Interviewer: The starting design is an antibody Fv against a glutaredoxin domain-containing protein from unclassified Caudoviricetes.

The target sequence is MIEVYTSPSCPKCAAIKMYLDAQKVNYLEKSVTVEKFMGELVAQNILTVPVVKYGDKICTGFNKKFLDGVIQDVRCNKNN

The starting design is VH: QVQLVQSGAEVKKPGSSVKVSCKASGGFSPDFEASWVRQAPGQGLEWMGGINLESGTTNYAQKFQGRVTITADESSAYMELSSLRSEDTAVYYCATGPPDPAFAGLHYWGQGTLVTVSS VL: DIQMTQSPSTLSASVGDRVTITCRASQNIYTNLAWYQQKPGKAPNLLIYKTKYLKTGVPSRFSGSGSGTEFTLTISSLQPDDLATYYCQQNNSLPTFGQGTKVEVK

Co-folded model of the target and the binder:
């Protein structure tokens, strides 16, 4: 499952969600207003949103090449 | 880790302008803001203004509105203060950090630049 | 502008003491508060952001708490290296600093 860390009023977060929606892939939104999700980023010394995570793969910001790669991985792993 | 290195100390006359530079080793993070904070001798910290490094949007403290101009490129930020007075004698710091409220703060600081305004 | 008031202005404490510095905001800033340490002759350094999160490398003897208009910085066991002036800063709106608290080690 693709995981997306977000905050309120984050334009790049909105852009990632719109892109994933347009690609028709499911994702879990993890807002940093929830202390657990904030803590997960702090533990990794990550000081920014958005953050996209898929398994061991992680990327900060809007990175289309990274997103396309994880989307392809999701599509290839159709309940494998 | 970013290191911020500022330009050297300056001595200025009242009524003149000063421009202080701040170089980020390896460049600024485009997601961050660059801010300027000053400290008069024996006094506390005073936020002057900042620039969003991605959008170029600036914000200035009301006290400095009209006298301060903040600019930046990928590797450097600049602060120009005009119509200098003796009370502008201070150490001027650049600092940078994320603008998102969840992480907001001045995470990295330059060494400071002393500006002395005297007749 | 949001005014930040720190107390005390100066404190003296012994090595090992628990030290508490308070910061009061003139209006609700939620949890949008940072703490800085400035040692004599040096630039300030961020200790804590968003009221309670330690910047990487900050010793665990530092902690922050509060919400709304009242906030505290605590040093659980004062060390000689903690000789500094401490500043709070709100970033709920255009940033403003408290006036600072000078900590002297006896």
């Amino acid at each position: 499952m693709i995981e997306v860390y977000t905050s309120p009023s984050c334009p790049k977060c909105a852009a990632i969600k719109m892109y994933l929606d347009a690609q028709k892939v499911n994702y879990l939104e993890k807002s940093v207003t929830v202390e657990k999700f904030m803590g997960e980023l702090v533990a990794q010394n990550i000081l920014t949103v958005p953050v996209v995570k898929y398994g061991d793969k992680i990327c900060t910001g809007f990175n289309k090449k990274f997103l396309d790669g994880v989307i392809q991985d999701v599509r290839c792993n159709k309940n494998n | 880790q970013v290191q911020l290195v500022q330009s050297g100390a300056e001595v200025k006359k009242p009524g003149s302008s000063v421009k202080v530079s701040c170089k980020a080793s390896g460049g600024f993070s485009p997601d961050f803001e660059a801010s300027w904070v000053r400290q008069a001798p024996g006094q506390g910290l005073e936020w002057m203004g900042g620039i969003n490094l991605e959008s170029g949007t600036t914000n200035y403290a009301q006290k400095f509105q009209g006298r301060v101009t903040i600019t930046a490129d990928e590797s450097s930020a600049y602060m120009e203060l005009s119509s200098l007075r003796s009370e502008d004698t201070a150490v001027y710091y650049c600092a940078t950090g994320p603008p998102d409220p969840a992480f907001a703060g001045l995470h990295y600081w330059g060494q400071g630049t002393l500006v002395t305004v005297s007749s | 502008d949001i005014q930040m008031t720190q107390s005390p202005s100066t404190l003296s404490a012994s090595v090992g003491d628990r030290v508490t510095i308070t910061c009061r905001a003139s209006q609700n800033i939620y949890t949008n508060l940072a703490w800085y340490q400035q040692k004599p002759g040096k630039a300030p350094n961020l200790l804590i952001y968003k009221t309670k999160y330690l910047k990487t490398g900050v010793p665990s003897r530092f902690s922050g708490s509060g919400s709304g208009t009242e906030f505290t910085l605590t040093i659980s066991s004062l060390q000689p290296d903690d000789l500094a002036t401490y500043y709070c800063q709100q970033n709920n709106s255009l940033p403003t600093f408290g006036q600072g608290t000078k900590v002297e080690v006896k």

How does it sit?

Designer: With each chain numbered sequentially, heavy-chain P98, A102, F103 and H107 in CDR-H3 cover a largely hydrophobic patch around target M38 and L47. Salt bridges to target K12 and E35 and hydrogen bonds to target S7 and N45 add polar contacts. The structures and binding outcomes here are all computer predictions, not measurements.

Interviewer: Heavy-chain A102 rests on target M38, and light-chain Y49 grazes target M38, V42 and L47. Would A102T with Y49E tighten or loosen the grip?

Designer: Loosen it greatly, in the prediction. No reliable pose emerges. A charge beside hydrophobic residues may be costly, but the mutations' effects can't be separated.

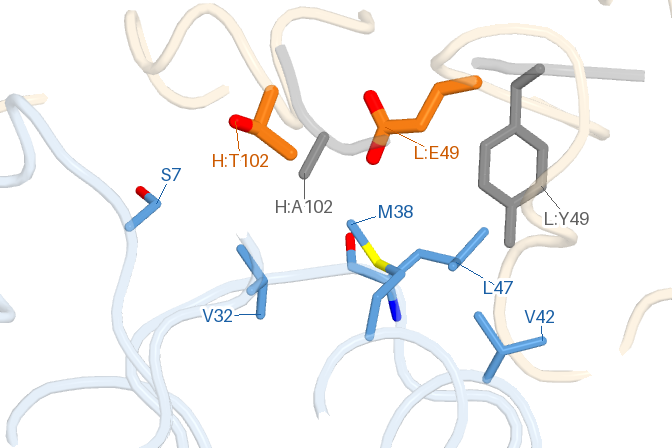
Heavy-chain A102T and light-chain Y49E near target M38, V42 and L47, with old side chains gray, new ones orange and target residues blue. Only one of the repeated predictions is pictured each time, with dashes for its possible hydrogen bonds; the description keeps to bonds found in a majority of the models.

Interviewer: Heavy-chain F103 lies against target M38, L47 and T48. In what direction, if any, would F103I move binding?

Designer: Sharply downward, as modelled, with no dependable pose. Isoleucine is hydrophobic too, so the ring's shape probably matters.

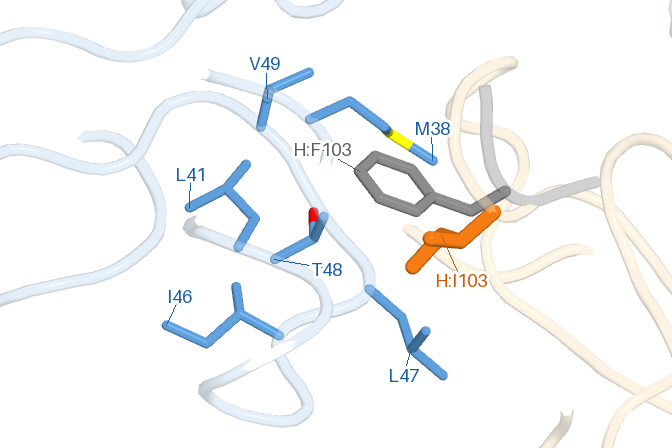
Heavy-chain F103I, laid onto the earlier design's pose, with target M38, L47 and T48.

Interviewer: Heavy-chain E54 forms a salt bridge with target K12, and light-chain K52 with target E35. Does binding survive E54A plus K52Q intact?

Designer: No, it's predicted to weaken, and the pose becomes uncertain. Neutral replacements can't form salt bridges, so at least one pairing likely helps.

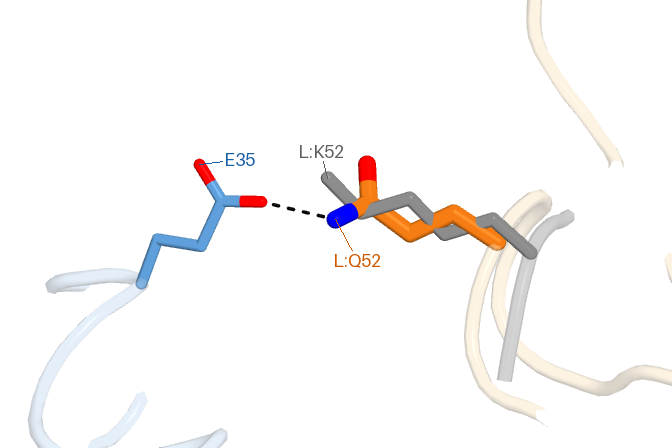
Light-chain K52Q beside target E35.

Interviewer: Light-chain Y53, in CDR-L2, leans on target M38. Does Y53E make the binder less effective?

Designer: Yes, less effective in the prediction, with no clear placement. Glutamate probably covers methionine poorly and may repel nearby target E35.

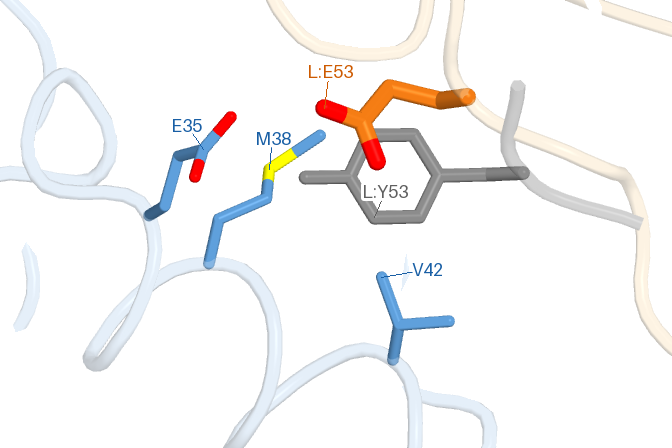
Light-chain Y53E with target E35, M38 and V42.

Interviewer: Heavy-chain D100 hydrogen-bonds to target S7. Assume D100H is introduced. Is binding predicted to drop?

Designer: Yes, it's predicted to drop. Histidine keeps that bond and adds packing against target V49, so the contacts don't explain the loss.

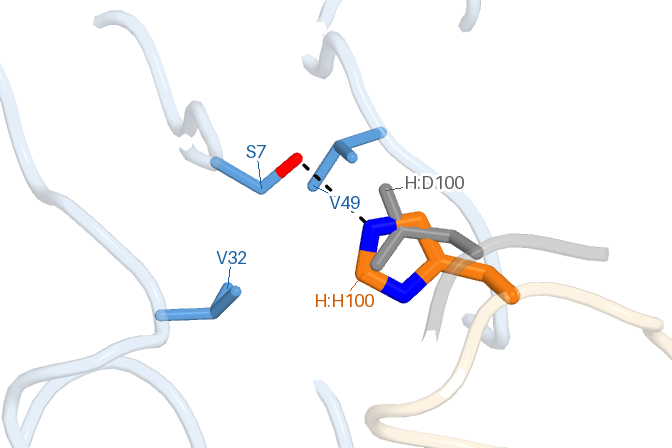
Heavy-chain D100H with target S7, V32 and V49.

Interviewer: Heavy-chain F103 covers target M38, L47 and T48, and light-chain Y53 shares that methionine. Would F103W with Y53L tighten or loosen the hold?

Designer: The computed hold is far looser, and no convincing pose remains. Tryptophan may be too bulky, though losing the tyrosine could also contribute.

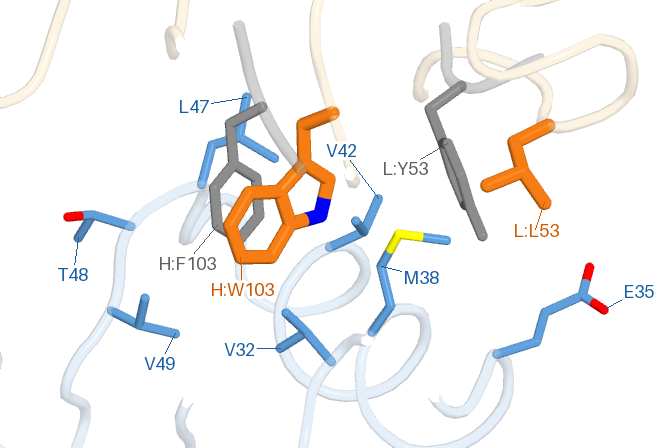
Heavy-chain F103W and light-chain Y53L with target M38, V42, L47 and T48.

Interviewer: Heavy-chain A102 touches target M38, while light-chain N91, in CDR-L3, has no lasting contact. Which way, if any, would A102V with N91D move binding?

Designer: Downward, by prediction, leaving the pose unresolved. Either valine's branching or the new charge might disturb the loops.

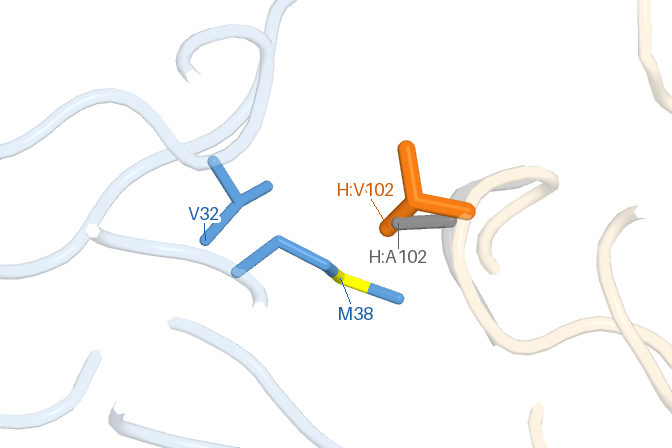
Heavy-chain A102V near target V32 and M38.

Interviewer: Back to heavy-chain D100 and its hydrogen bond to target S7. Does binding survive D100N intact?

Designer: Yes, and it's predicted to improve. Asparagine keeps the bond, and heavy-chain F103 now reaches target V49. A neutral group of aspartate's size may suit this uncharged spot, where histidine is perhaps too large. D100N joins the parent sequence, the running best on which each trial builds.

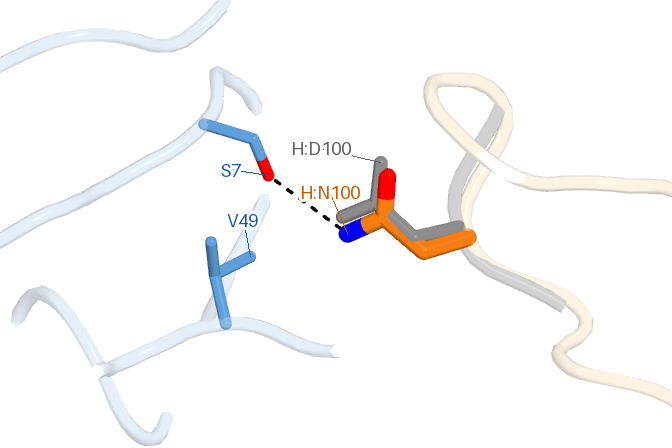
Heavy-chain D100N with target S7 and V49.

Interviewer: Heavy-chain A34, in CDR-H1, has no consistent target contact. Does A34V make the binder less effective?

Designer: No, it's modelled as about equally effective. Valine doesn't engage the target either, which may be why. The parent sequence keeps alanine.

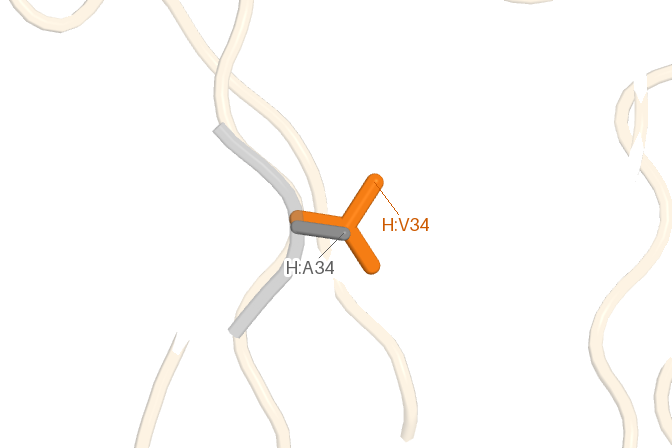
Heavy-chain A34V, with no target residue close enough to draw.

Interviewer: Light-chain N32, in CDR-L1, also lacks a stable contact. With N32F, is binding predicted to drop?

Designer: No, it's predicted to stay roughly level. The ring finds no partner on the target, so it presumably adds little. It isn't kept.

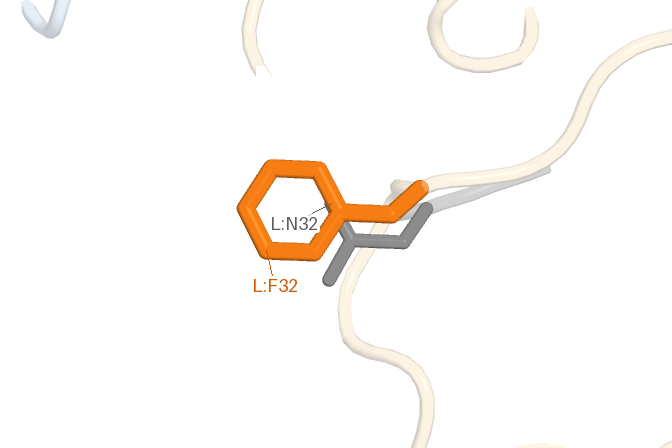
Light-chain N32F, with no target residue close enough to draw.

Interviewer: Light-chain L54, in CDR-L2, just brushes target V42. Would L54W tighten or loosen the grip?

Designer: Loosen it, as computed. Tryptophan makes the same glancing contact, so the interface offers no clear explanation.

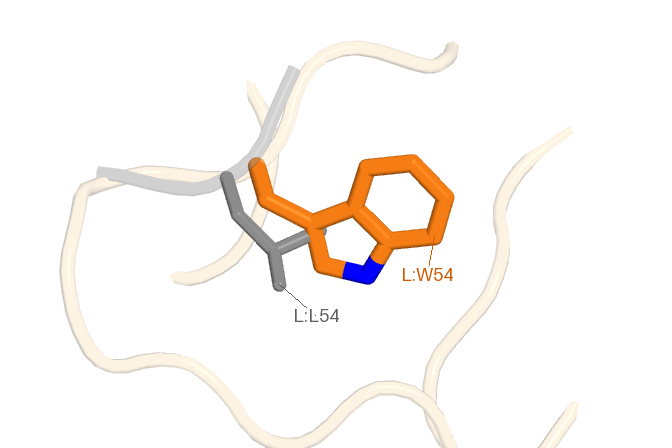
Light-chain L54W, with no target residue close enough to draw.

Interviewer: Heavy-chain A102 sits against target M38, and heavy-chain A104 has no regular contact. In what direction, if any, would A102Y with A104G move binding?

Designer: Upward, in the prediction. The tyrosine lies across target S7, P8, V32 and T33, while glycine stays uninvolved with the target. Heavy-chain F32 gains target L47, and heavy-chain F103 gains target L41. Heavy-chain D31 makes a salt bridge with target K12 but loses a hydrogen bond to target T48. The ring may cover more surface while glycine lets the loop adjust, but neither can be credited alone. Both enter the parent sequence.

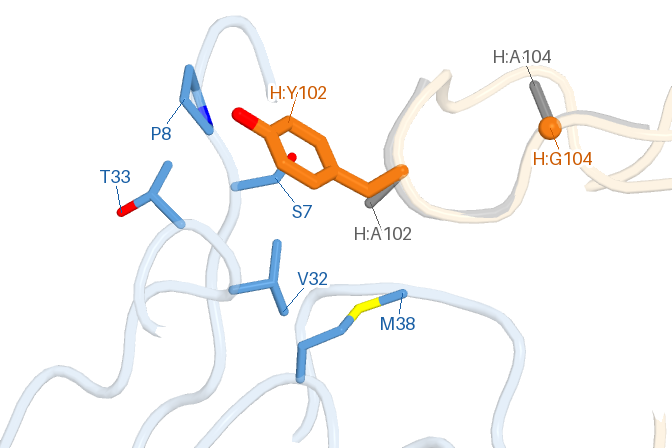
Heavy-chain A102Y and A104G with target S7, P8, V32, T33 and M38.

Interviewer: Heavy-chain P99, in CDR-H3, makes no sustained contact. Does binding survive P99S intact?

Designer: Yes, and predicted binding improves. Serine has no steady partner either, but heavy-chain D31 regains its bond to target T48, while heavy-chain F32 leaves target L47. Removing proline's backbone constraint may let the loops settle differently. P99S is carried forward.

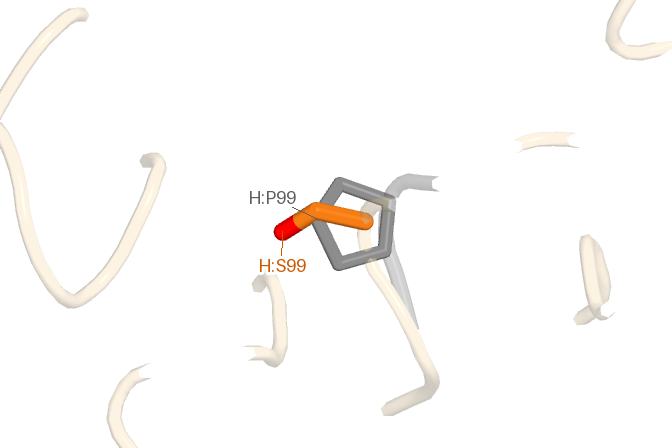
Heavy-chain P99S, with no target residue close enough to draw.

Interviewer: Heavy-chain A34 still doesn't engage the target. Does A34V make this parent sequence less effective?

Designer: No, about equally effective, as modelled. Valine stays off the target, and heavy-chain D31 loses its salt bridge to target K12, hinting that this bridge is dispensable. Alanine stays.

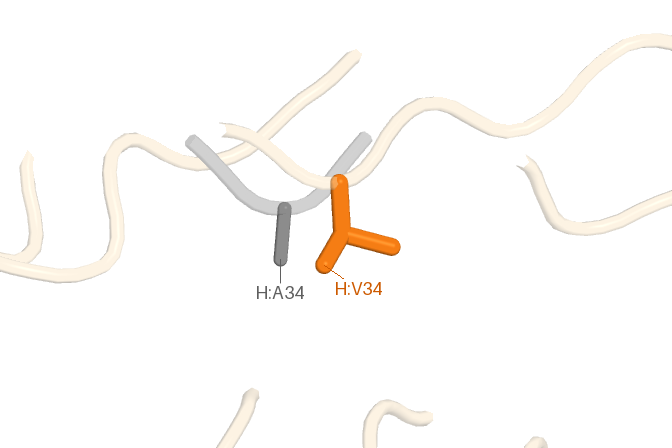
Heavy-chain A34V, with no target residue near enough to show.

Interviewer: Heavy-chain F103 now contacts target M38, L41, L47, T48 and V49, and light-chain K52 pairs with target E35. Assume F103Q and K52H are introduced. Is binding predicted to drop?

Designer: Yes, it's predicted to drop steeply, with no trustworthy pose. The pair probably sacrifices both hydrophobic packing and a salt bridge, in unknown shares.

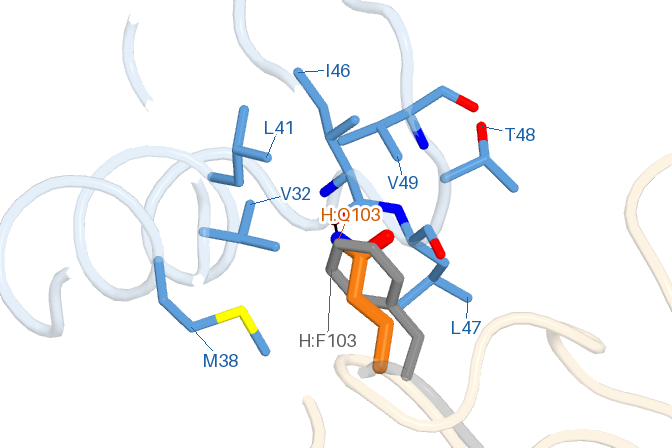
Heavy-chain F103Q with target M38, L41, L47, T48 and V49.

Interviewer: Heavy-chain D31 bonds with target K12 and T48, and light-chain Y49 skims target M38, V42 and L47. Would D31F with Y49E tighten or loosen the grip?

Designer: It's expected to loosen greatly, and no pose is credible. Phenylalanine can't replace aspartate's polar bonds. Still, both trials containing Y49E fare very poorly, so the glutamate is also suspect.

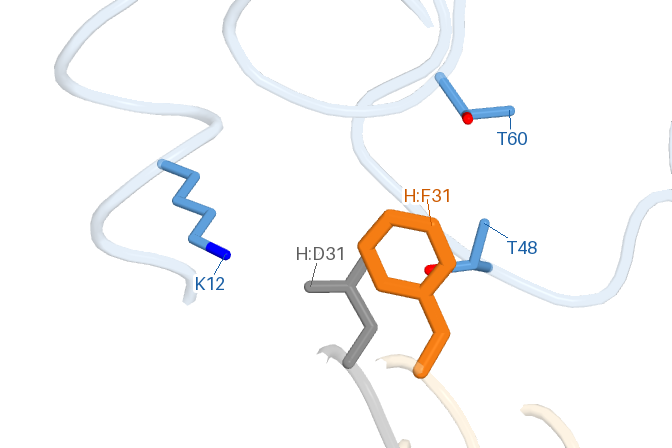
Heavy-chain D31F with target K12, T48 and T60.

Interviewer: Take heavy-chain F103 alone, on the patch around target M38 and L47. Which way, if any, would F103N move binding?

Designer: Far downward, by prediction, with no settled pose. A small polar amide probably can't fill the hydrophobic space that the ring occupies.

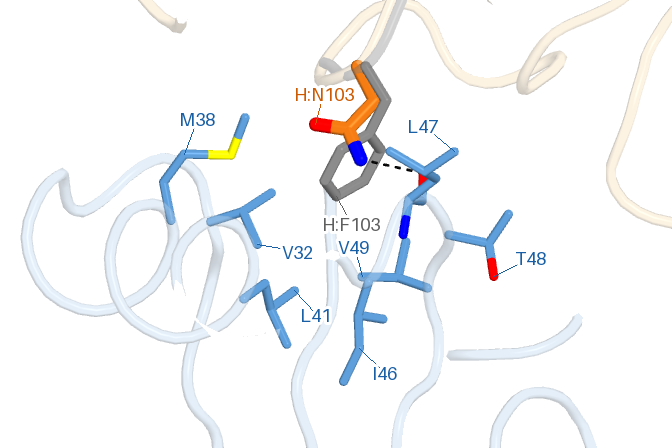
Heavy-chain F103N with target M38, L41, L47, T48 and V49.

Interviewer: Light-chain Y49 is a framework residue that only lightly meets target M38, V42 and L47. Does binding survive Y49H intact?

Designer: No, modelled binding weakens. Histidine grazes only target V42, and light-chain T56 loses its hydrogen bond to target N45. The larger tyrosine may help position this edge of the interface.

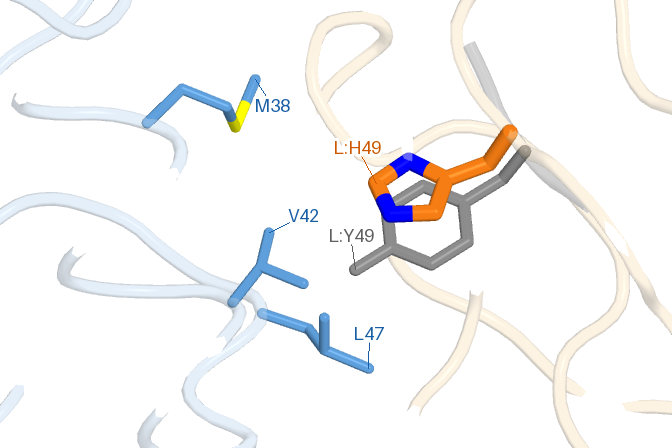
Light-chain Y49H with target M38, V42 and L47.

Interviewer: Which design comes out best overall?

Designer: The one carrying heavy-chain P99S, D100N, A102Y and A104G, all in CDR-H3. It's predicted to bind far better than the start, with moderate confidence in its interface.

Its sequence is VH: QVQLVQSGAEVKKPGSSVKVSCKASGGFSPDFEASWVRQAPGQGLEWMGGINLESGTTNYAQKFQGRVTITADESSAYMELSSLRSEDTAVYYCATGPSNPYFGGLHYWGQGTLVTVSS VL: DIQMTQSPSTLSASVGDRVTITCRASQNIYTNLAWYQQKPGKAPNLLIYKTKYLKTGVPSRFSGSGSGTEFTLTISSLQPDDLATYYCQQNNSLPTFGQGTKVEVK

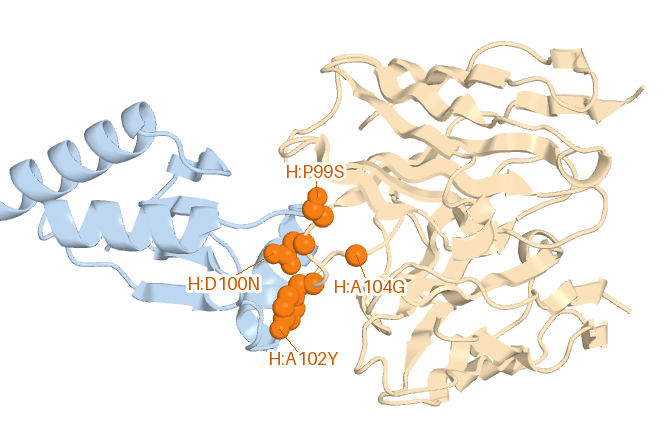
The whole final complex, with the target pale blue, the binder pale orange and side chains that differ from the start as orange spheres.

Interviewer: What does this target want from a binder?

Designer: The predictions favor phenylalanine at heavy-chain 103, against target M38, L41, L47, T48 and V49, with heavy-chain P98 and H107 also covering that L47. In the same loop, they favor a small neutral hydrogen-bonding side chain at 100 for target S7, and serine over proline at 99. They also favor tyrosine at 102, spanning target S7, P8, V32 and T33, together with glycine at 104.

Around that core, the favored design keeps acidic heavy-chain D31 and E54 facing target K12, basic light-chain K52 facing target E35, and light-chain T56 bonding to target N45. Aromatic light-chain Y49 and Y53 sit beside target M38 and V42.

The predictions argue against replacing heavy-chain F103, even with hydrophobic isoleucine, putting acids beside the hydrophobic patch, or removing the heavy-chain E54 and light-chain K52 charges together. Extra bulk at positions that scarcely reach the target brings no predicted gain and can hurt.